Student: The target is the endoribonuclease YbeY from Snodgrassella.

Target sequence: MKVAKKKPVLQHLNQVFSLNVDNRSSANHIPVLNQWRQWIWQTCKNSYKRANIAILLCDEEEARQFNHDFRHKDYATNVLSFALNEGENMYLPDSGGLNGDLIFCPQVIEKEAMAQHKPLIAHYAHLTVHGTLHLMGYDHIDDEEAEIMEALEIRILHQLGYANPYTQDEY

Starting minibinder: RRRYRRKIEEVAAYLRFLAEMIFFLVRRIERSGGRASEEDRRYLRGLLERFEMAVILLERLIRKMREE

Predicted starting complex, target first:
Amino acid sequence: MKVAKKKPVLQHLNQVFSLNVDNRSSANHIPVLNQWRQWIWQTCKNSYKRANIAILLCDEEEARQFNHDFRHKDYATNVLSFALNEGENMYLPDSGGLNGDLIFCPQVIEKEAMAQHKPLIAHYAHLTVHGTLHLMGYDHIDDEEAEIMEALEIRILHQLGYANPYTQDEY
Amino acid sequence: RRRYRRKIEEVAAYLRFLAEMIFFLVRRIERSGGRASEEDRRYLRGLLERFEMAVILLERLIRKMREE
């Protein structure tokens, strides 16, 4: 007897969503696997049939090195995205899949959450939705793109049960 | 103006990242005497698959840039 009817969505999700989480950081307060899965899938499920994504968590020095080596910036960033499905993806077969890697720096994320007076898990949720939208080809180079991307982030986070990350708590 | 140059640079950077992660993971497996966990093996397979996809994407971007 192999039918686990009480969680059919989870079994189907495991068939279409491959997620690896590699924590190379010293941080102890990171999201659990199911939180990462729910945040990423909620962001991409209406646009993609499948996803194959890996998450790397690394300490500040390694994050700075990645950002320097791959983005020509000399600082540790909170999340760095490497995408294969950027916008109009005419150069790869239409597989219906979202593929990429997200690199998080818990030290930066923890500092930001503290400075902004946000729950740490809510800040991870926001950055994960943000990074996943980048994997999907969204960008914020100009004000119009930023407004579109921020509006999507707010909607997705609300569906996940999180507050708007861009506004003060003015009700 | 051709916009493919920026995308080519980004994909090349991704290939470098993937290559570094593959080397790190292989050394981790070697340190364990070749007894990689099932999680590490699936991780390595995913990295290799994305590397292959990135190579194909890079080749197509270079061809499109030359056609323009």

Every structure and every verdict on binding here comes from prediction, not measurement.

What happens if the binder's Ala13 goes to Asp?

Tutor: That is predicted to be advantageous. Position 13, on the binder's first helix, rests against the target's Phe70 as either Ala or Asp, so the contacts don't explain the gain. This design becomes the template, the best so far and the base for further edits.

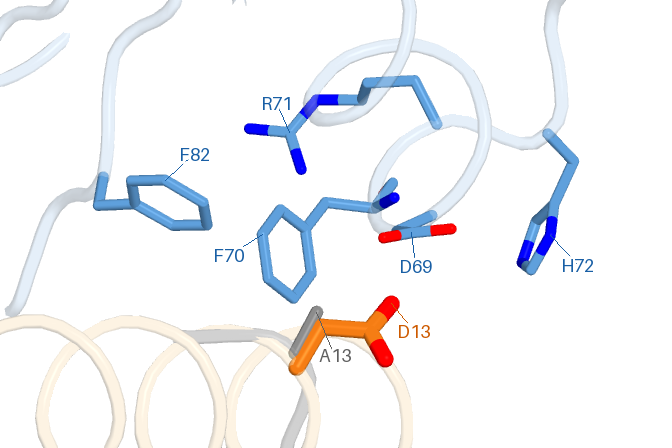
Ala13 to Asp near the target's Asp69, Phe70, Arg71, His72 and Phe82, with the old side chain gray, the new one orange and target residues blue. Throughout, dashed lines are the polar contacts of just the one model drawn; a bond that most other predictions lack is treated as absent in the text.

Student: And Leu18 to Asp, on the same helix?

Tutor: The prediction is that it is severely damaging. Leu18 only grazes the target's Asp101, and Asp18 finds no lasting partner. The binder's Asp13 gains a salt bridge to the target's Arg71 but leaves Phe70. An acid near Asp101 may be repelled, or Leu18 may be needed to hold the binder's helices together. The template keeps Leu.

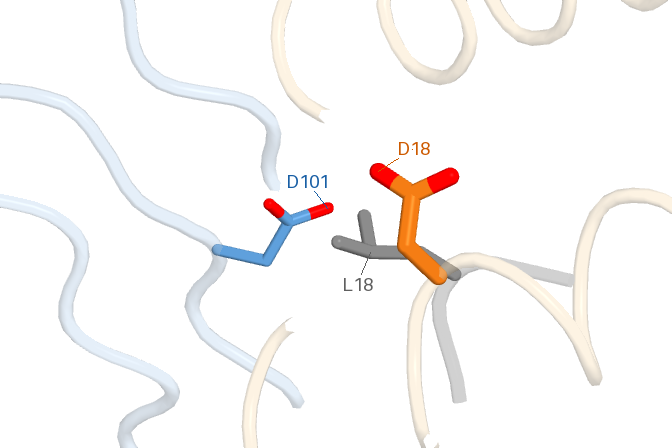
Leu18 to Asp beside the target's Asp101.

Student: What about Arg42 to Asn with Met53 to Leu, both on the second helix?

Tutor: Together they are predicted to be advantageous, and both enter the template. Position 42 still just brushes the target's Asn20. Met53 lies against the target's Leu84 and Asn99, and Leu53 keeps those while adding Pro93 and Asp94. The binder's Leu57 also reaches Leu84 and Pro93. Branched leucine may fit this partly nonpolar loop surface more snugly, though neither edit can take the credit alone.

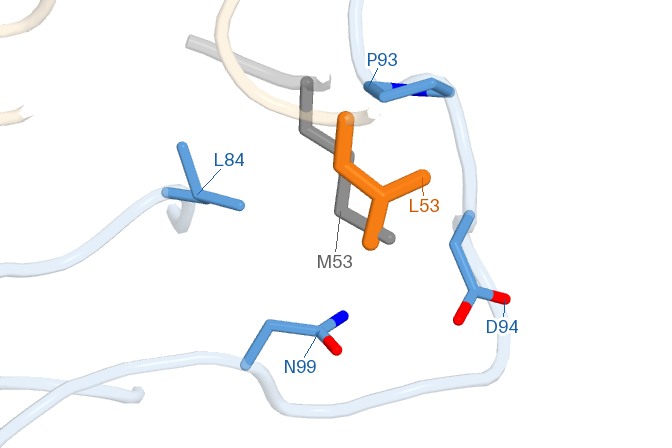
Met53 to Leu among the target's Leu84, Pro93, Asp94 and Asn99.

Student: Suppose Asn42 goes to Ser and Arg60 to Gln.

Tutor: The pair is predicted to be tolerated, with no real change, so the template stays. Ser42 forms a hydrogen bond to the target's Asn20. Arg60, on the second helix, bonds to the backbone of the target's Leu92 and lies on Pro93, whereas Gln60 bonds to the Tyr91 backbone and rests on that residue. Either side chain can donate a hydrogen bond, which may be enough for this loop.

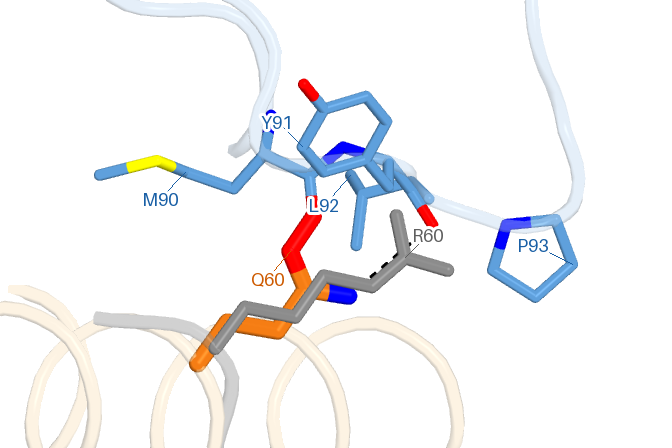
Arg60 to Gln beside the target's Met90, Tyr91, Leu92 and Pro93.

Student: How does Arg6 to Glu with Arg60 to Gln fare?

Tutor: This design is also predicted to be tolerated and is not carried forward. Position 6, early in the first helix, has no stable contact with either charge. Gln60 again moves to the target's Tyr91, while the binder's Tyr4 and Leu57 let go of it, so the exchanges may cancel.

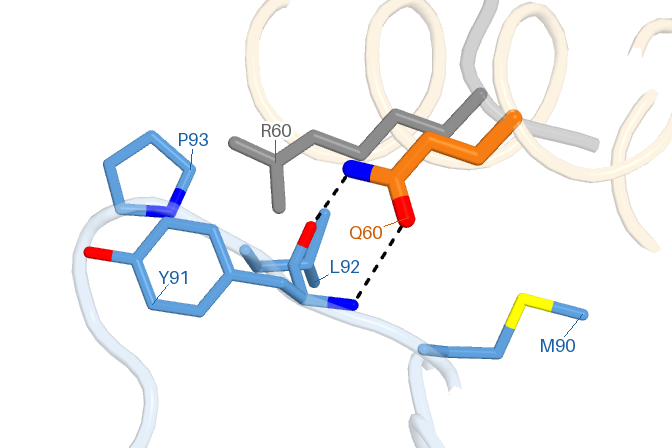
Arg60 to Gln along the target's Met90 to Pro93.

Student: And Asn42 to Ala alone?

Tutor: It is predicted to be tolerated, leaving the template as it is. Ala, like Asn, skims the target's Asn20, so a polar group seems unnecessary here. The binder's Tyr4 and Leu57 again lose the target's Tyr91 at no apparent cost.

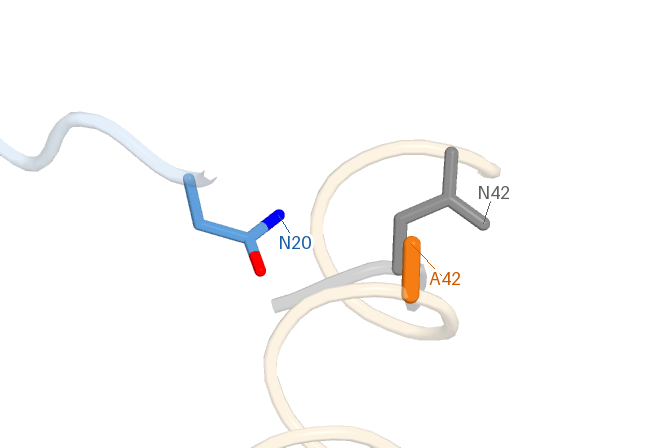
Asn42 to Ala next to the target's Asn20.

Student: What about Arg16 to Met with Phe17 to Trp, in the middle of the first helix?

Tutor: These are predicted to be highly damaging, and both are dropped. Met16 still leans on the target's Phe70 but cannot make Arg's hydrogen bond to the Asp69 backbone. Trp17 touches the same target residues as Phe17: Phe66, Phe70, Phe82, Asp101 and Ile103. Its larger ring may crowd that mostly hydrophobic pocket, since the binder's Met21 shifts from the target's Leu56 to Phe66. Either edit could be responsible.

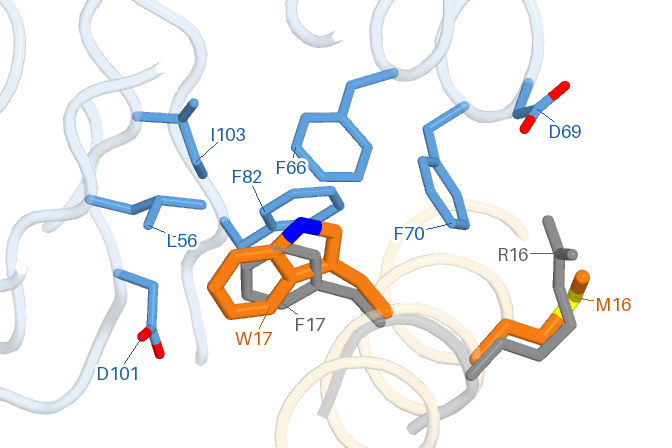
Arg16 to Met and Phe17 to Trp with the target's Leu56, Phe66, Asp69, Phe70, Phe82, Asp101 and Ile103.

Student: What does Arg6 to Glu do by itself?

Tutor: The reversal of charge is predicted to be tolerated, without any clear gain. Neither side chain engages the target, which probably explains the indifference. The template is unchanged.

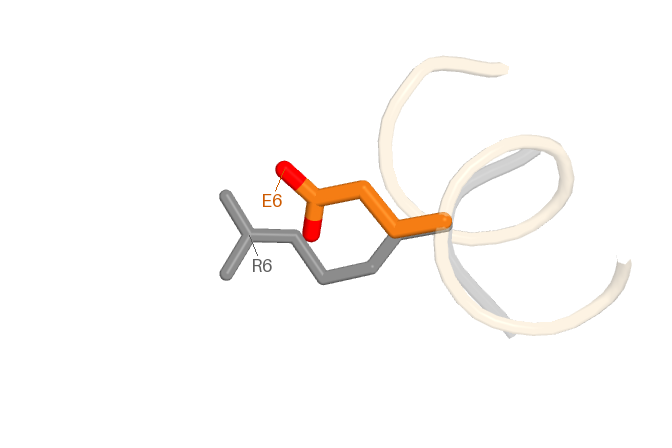
Arg6 to Glu, with no target residue near enough to show.

Student: Now take Arg6 to Glu, Lys7 to Met, Glu20 to Leu and Phe24 to Glu, all on the first helix.

Tutor: The set is predicted to be advantageous and becomes the template. Glu6 still touches nothing. Met7 gives up Lys's salt bridge to the target's Glu86 and only grazes Tyr91. Glu20 hardly reaches the target's Phe66 and Phe70, but Leu20 settles on Phe66, a natural partner for a nonpolar side chain. Where Phe24 lies against the target's Arg24, Glu24 forms a salt bridge with it, despite coming near the target's Glu62. The binder's Tyr43 also gains a hydrogen bond to the target's Asp22.

Student: Which edit matters?

Tutor: Probably not Glu6, which makes no difference alone. Leu20 and Glu24 offer the most plausible chemistry, but neither is isolated.

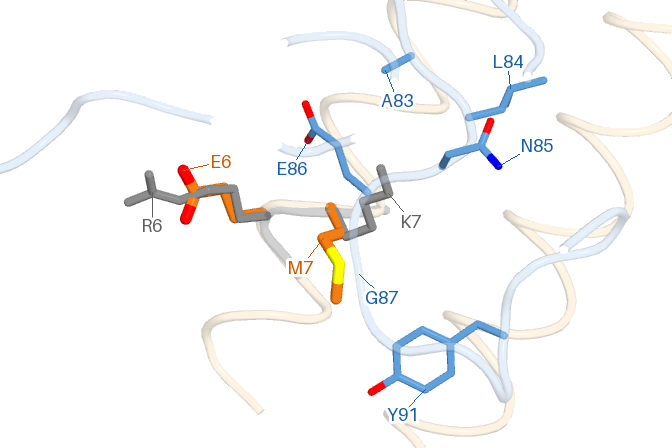
Lys7 to Met and Arg6 to Glu near the target's Ala83 to Gly87 and Tyr91.

Student: What if Met21, also on the first helix, goes to Tyr?

Tutor: That one edit is predicted to be very damaging. Met21 rests on the target's Leu56. Tyr keeps that contact, adds Arg24 and hydrogen bonds to Asp22, but the binder's Tyr43 loses its own bond to Asp22. A rigid ring may intrude where flexible Met fits, so extra contacts need not help. Met stays.

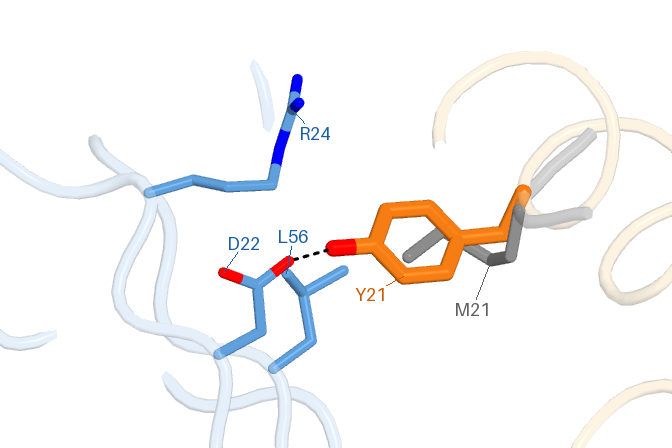
Met21 to Tyr with the target's Asp22, Arg24 and Leu56.

Student: And Arg28 to Tyr with Ala54 to Gln?

Tutor: The combination is predicted to be severely damaging and is discarded. No reliable bound arrangement emerges, so only the old contacts offer clues. Arg28, on the first helix, forms a salt bridge to the target's Asp22, which Tyr cannot. The binder's Ala54, on the second helix, just meets the target's Leu84, and Gln may lack room there.

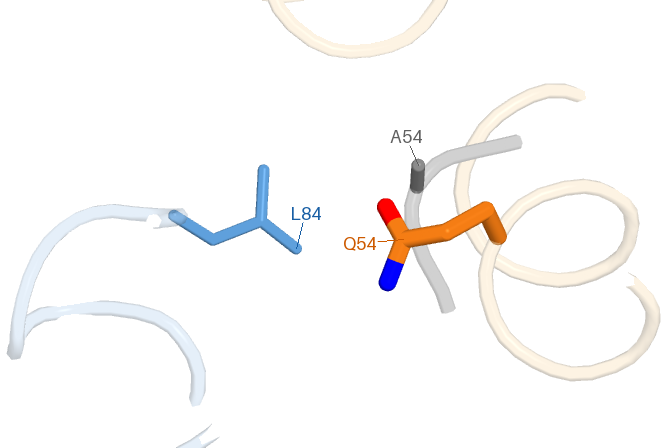
Ala54 to Gln beside the target's Leu84.

Student: How about Tyr14 to His, Phe17 to Leu, Tyr43 to Val and Leu53 to Phe?

Tutor: Again the edits are predicted to be highly damaging, and the binder can't be placed with confidence. In the template, which stays, Tyr14 lies across the target's Phe82, Ala83 and Leu84 and hydrogen bonds to both the side chain and backbone of Asp101. Phe17 fills the aromatic pocket, and Tyr43 covers the target's Asn20 and Asp22. Shrinking those rings probably leaves gaps, while Phe53 may be too bulky beside the target's Pro93. The blame can't be divided.

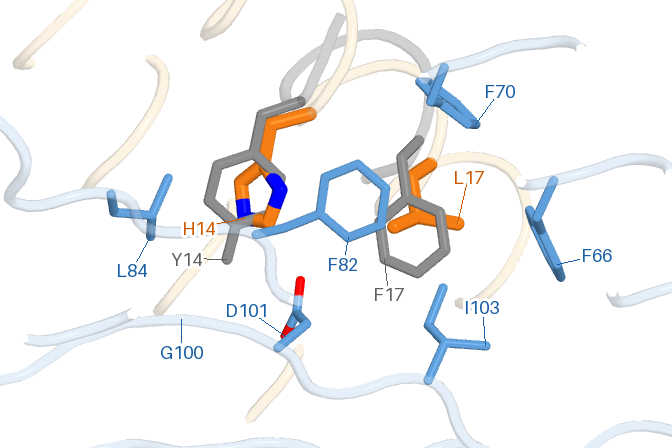
Tyr14 to His and Phe17 to Leu with the target's Phe66, Phe70, Phe82, Leu84, Gly100, Asp101 and Ile103.

Student: What comes of Glu10 to Asp with Arg60 to Gln?

Tutor: Both together are predicted to be tolerated, and the template stands. Position 10, on the first helix, remains an acid close to the target's Glu86, so any repulsion presumably persists. Gln60 loses Arg's bond to the backbone of the target's Leu92 but keeps the one to Tyr91.

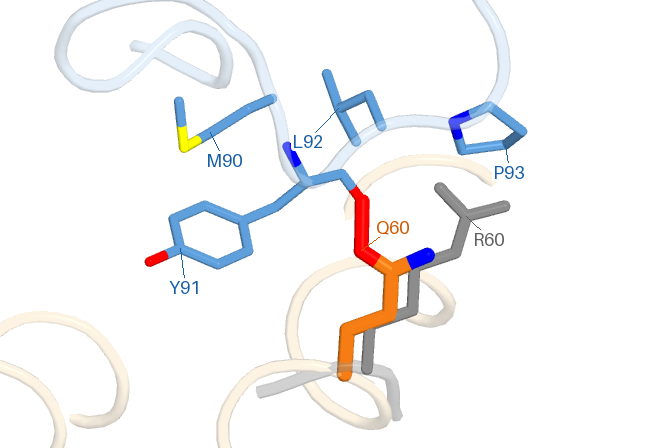
Arg60 to Gln near the target's Met90, Tyr91, Leu92 and Pro93.

Student: And Arg60 to Gln on its own?

Tutor: Alone, too, it is predicted to be tolerated, though not adopted. Gln retains the bond to the backbone of the target's Tyr91, drops the one to Leu92, and lies against Met90 as well as Tyr91. The positive charge appears dispensable.

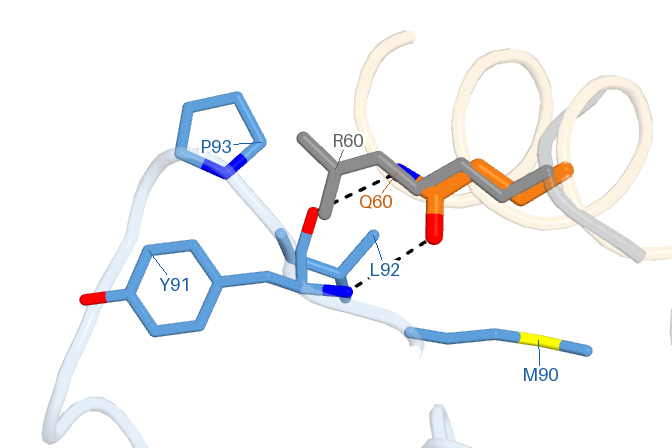
Arg60 to Gln against the target's Met90 to Pro93.

Student: Consider Arg16 to Gln, Arg28 to Glu, Asn42 to Tyr and Ile56 to Asn.

Tutor: This design is predicted to be very damaging, so none of it is kept. The binder shifts on the target. Gln16 loses the target's Asp69 and Phe70, Glu28 loses Asp22, and Asn56 loses Pro93. Tyr42 lands on a different patch, against the target's Tyr138, Ile148 and Leu152, with a bond to the Asp139 backbone. Putting an acid opposite Asp22 may help dislodge the binder, but any of the edits could contribute.

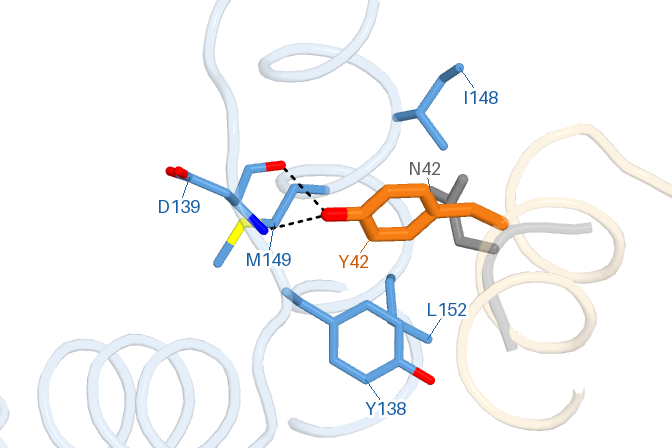
Asn42 to Tyr, with the old binder laid onto the new pose, near the target's Tyr138, Asp139, Ile148, Met149 and Leu152.

Student: What about Glu9 to Ile and Met65 to Tyr?

Tutor: They are predicted to be tolerated. Position 9 on the first helix and position 65 on the second make no lasting contact before or after, so the new side chains seem to have nothing to grip. The template doesn't change.

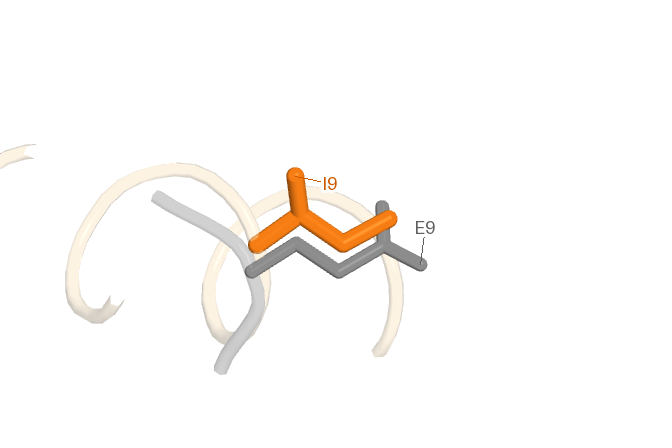
Glu9 to Ile, with no target residue within drawing range.

Student: And Tyr14 to Glu, Arg28 to Met, Tyr43 to Lys and Arg50 to Met?

Tutor: Those are predicted to be severely damaging, with no trustworthy complex to inspect, and are left behind. Arg50, on the second helix, normally forms a salt bridge to the target's Asp101, bonds to Asn52 and lies along Asn99 and Gly100. Met can't supply those polar bonds, nor Arg28's bridge to the target's Asp22. Both tyrosine rings go too, and Glu14 would bring a like charge to Asp101. Several losses probably add up.

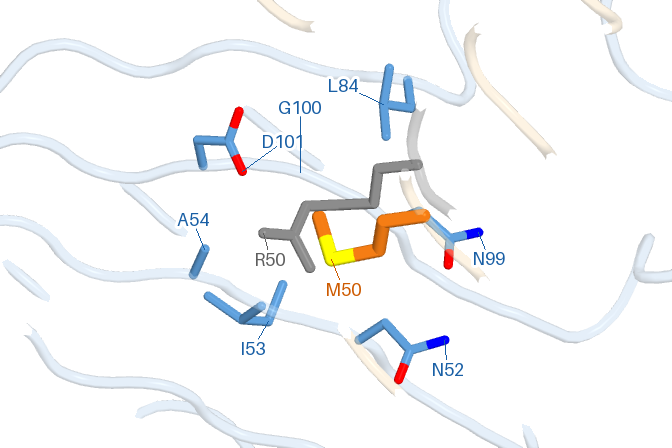
Arg50 to Met with the target's Asn52, Ile53, Ala54, Leu84, Asn99, Gly100 and Asp101.

Student: How does Glu10 to Asp with Arg45 to Ala turn out?

Tutor: It is predicted to be tolerated, and the template holds. Asp10 still sits near the target's negative Glu86, and position 45, on the second helix, has no steady partner as Arg or Ala.

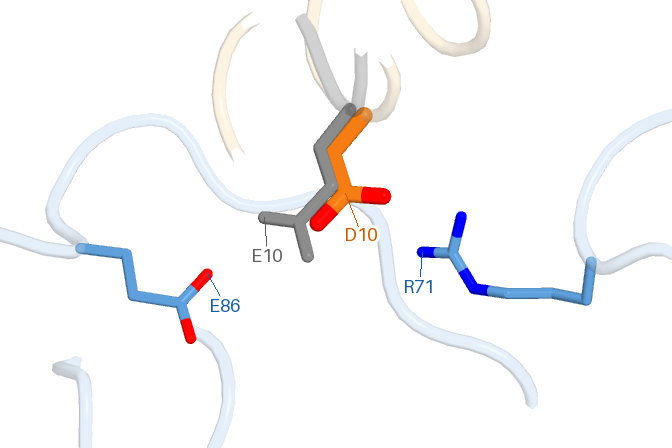
Glu10 to Asp near the target's Arg71 and Glu86.

Student: And Arg2 to Ser with Arg5 to Ala?

Tutor: Losing both charges is predicted to be tolerated but brings no gain, so the template stays. These positions at the start of the first helix don't engage the target in either form.

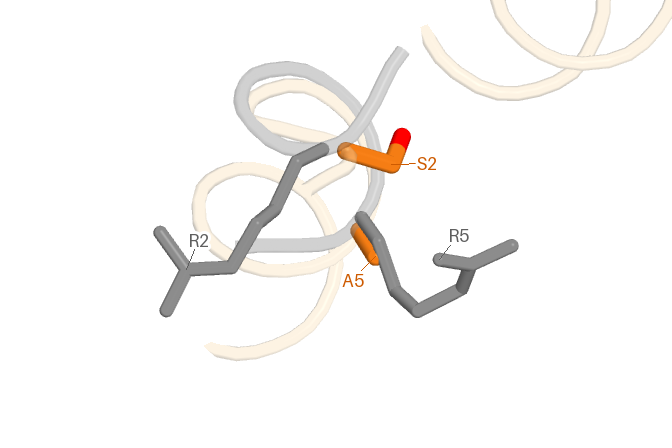
Arg2 to Ser and Arg5 to Ala, with no target residue close enough to draw.

Student: Which design comes out best overall?

Tutor: The current template, which carries Arg6 to Glu, Lys7 to Met, Ala13 to Asp, Glu20 to Leu, Phe24 to Glu, Arg42 to Asn and Met53 to Leu. It is predicted to bind far better than the starting design, with a confidently modelled interface.

Its sequence is: RRRYREMIEEVADYLRFLALMIFELVRRIERSGGRASEEDRNYLRGLLERFELAVILLERLIRKMREE

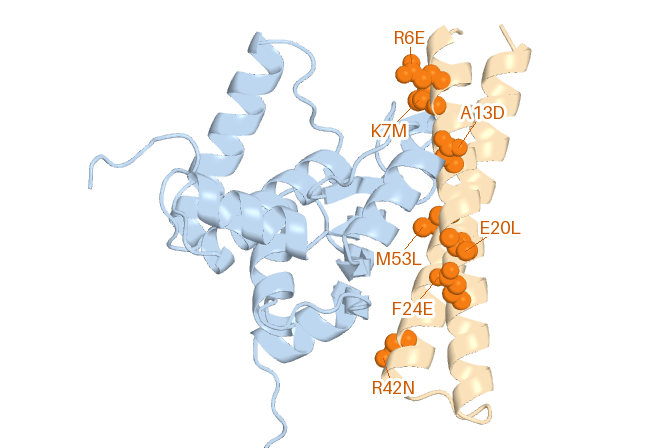
The whole final complex, with the target pale blue, the binder pale orange and side chains that differ from the start as orange spheres.

Student: So what does this target want from a binder?

Tutor: The predictions favor a hydrophobic center on the first helix: Phe17 among the target's Phe66, Phe70 and Phe82, Leu20 on Phe66, and Met21 on Leu56, with Leu18 retained and Asp13 against Phe70. On the second helix, they favor nonpolar Leu53, Ile56 and Leu57 against the target's Leu84, Tyr91 and Pro93.

Around these, the favored design matches the target's polar groups. The binder's Tyr14 and Arg50 meet Asp101, its Arg28 and Tyr43 meet Asp22, its Glu24 meets Arg24, and its Arg16 bonds to the Asp69 backbone. Most of these are edited only in groups, so their individual worth is uncertain. Binder position 60 accepts Arg or Gln, position 42 accepts Asn, Ser or Ala, and positions 2, 5, 6, 9, 45 and 65 look permissive.

The predictions argue against Asp at binder position 18 and Tyr at 21. Less certainly, they also disfavor resizing Phe17 and stripping away the partners of the target's Asp22 and Asp101.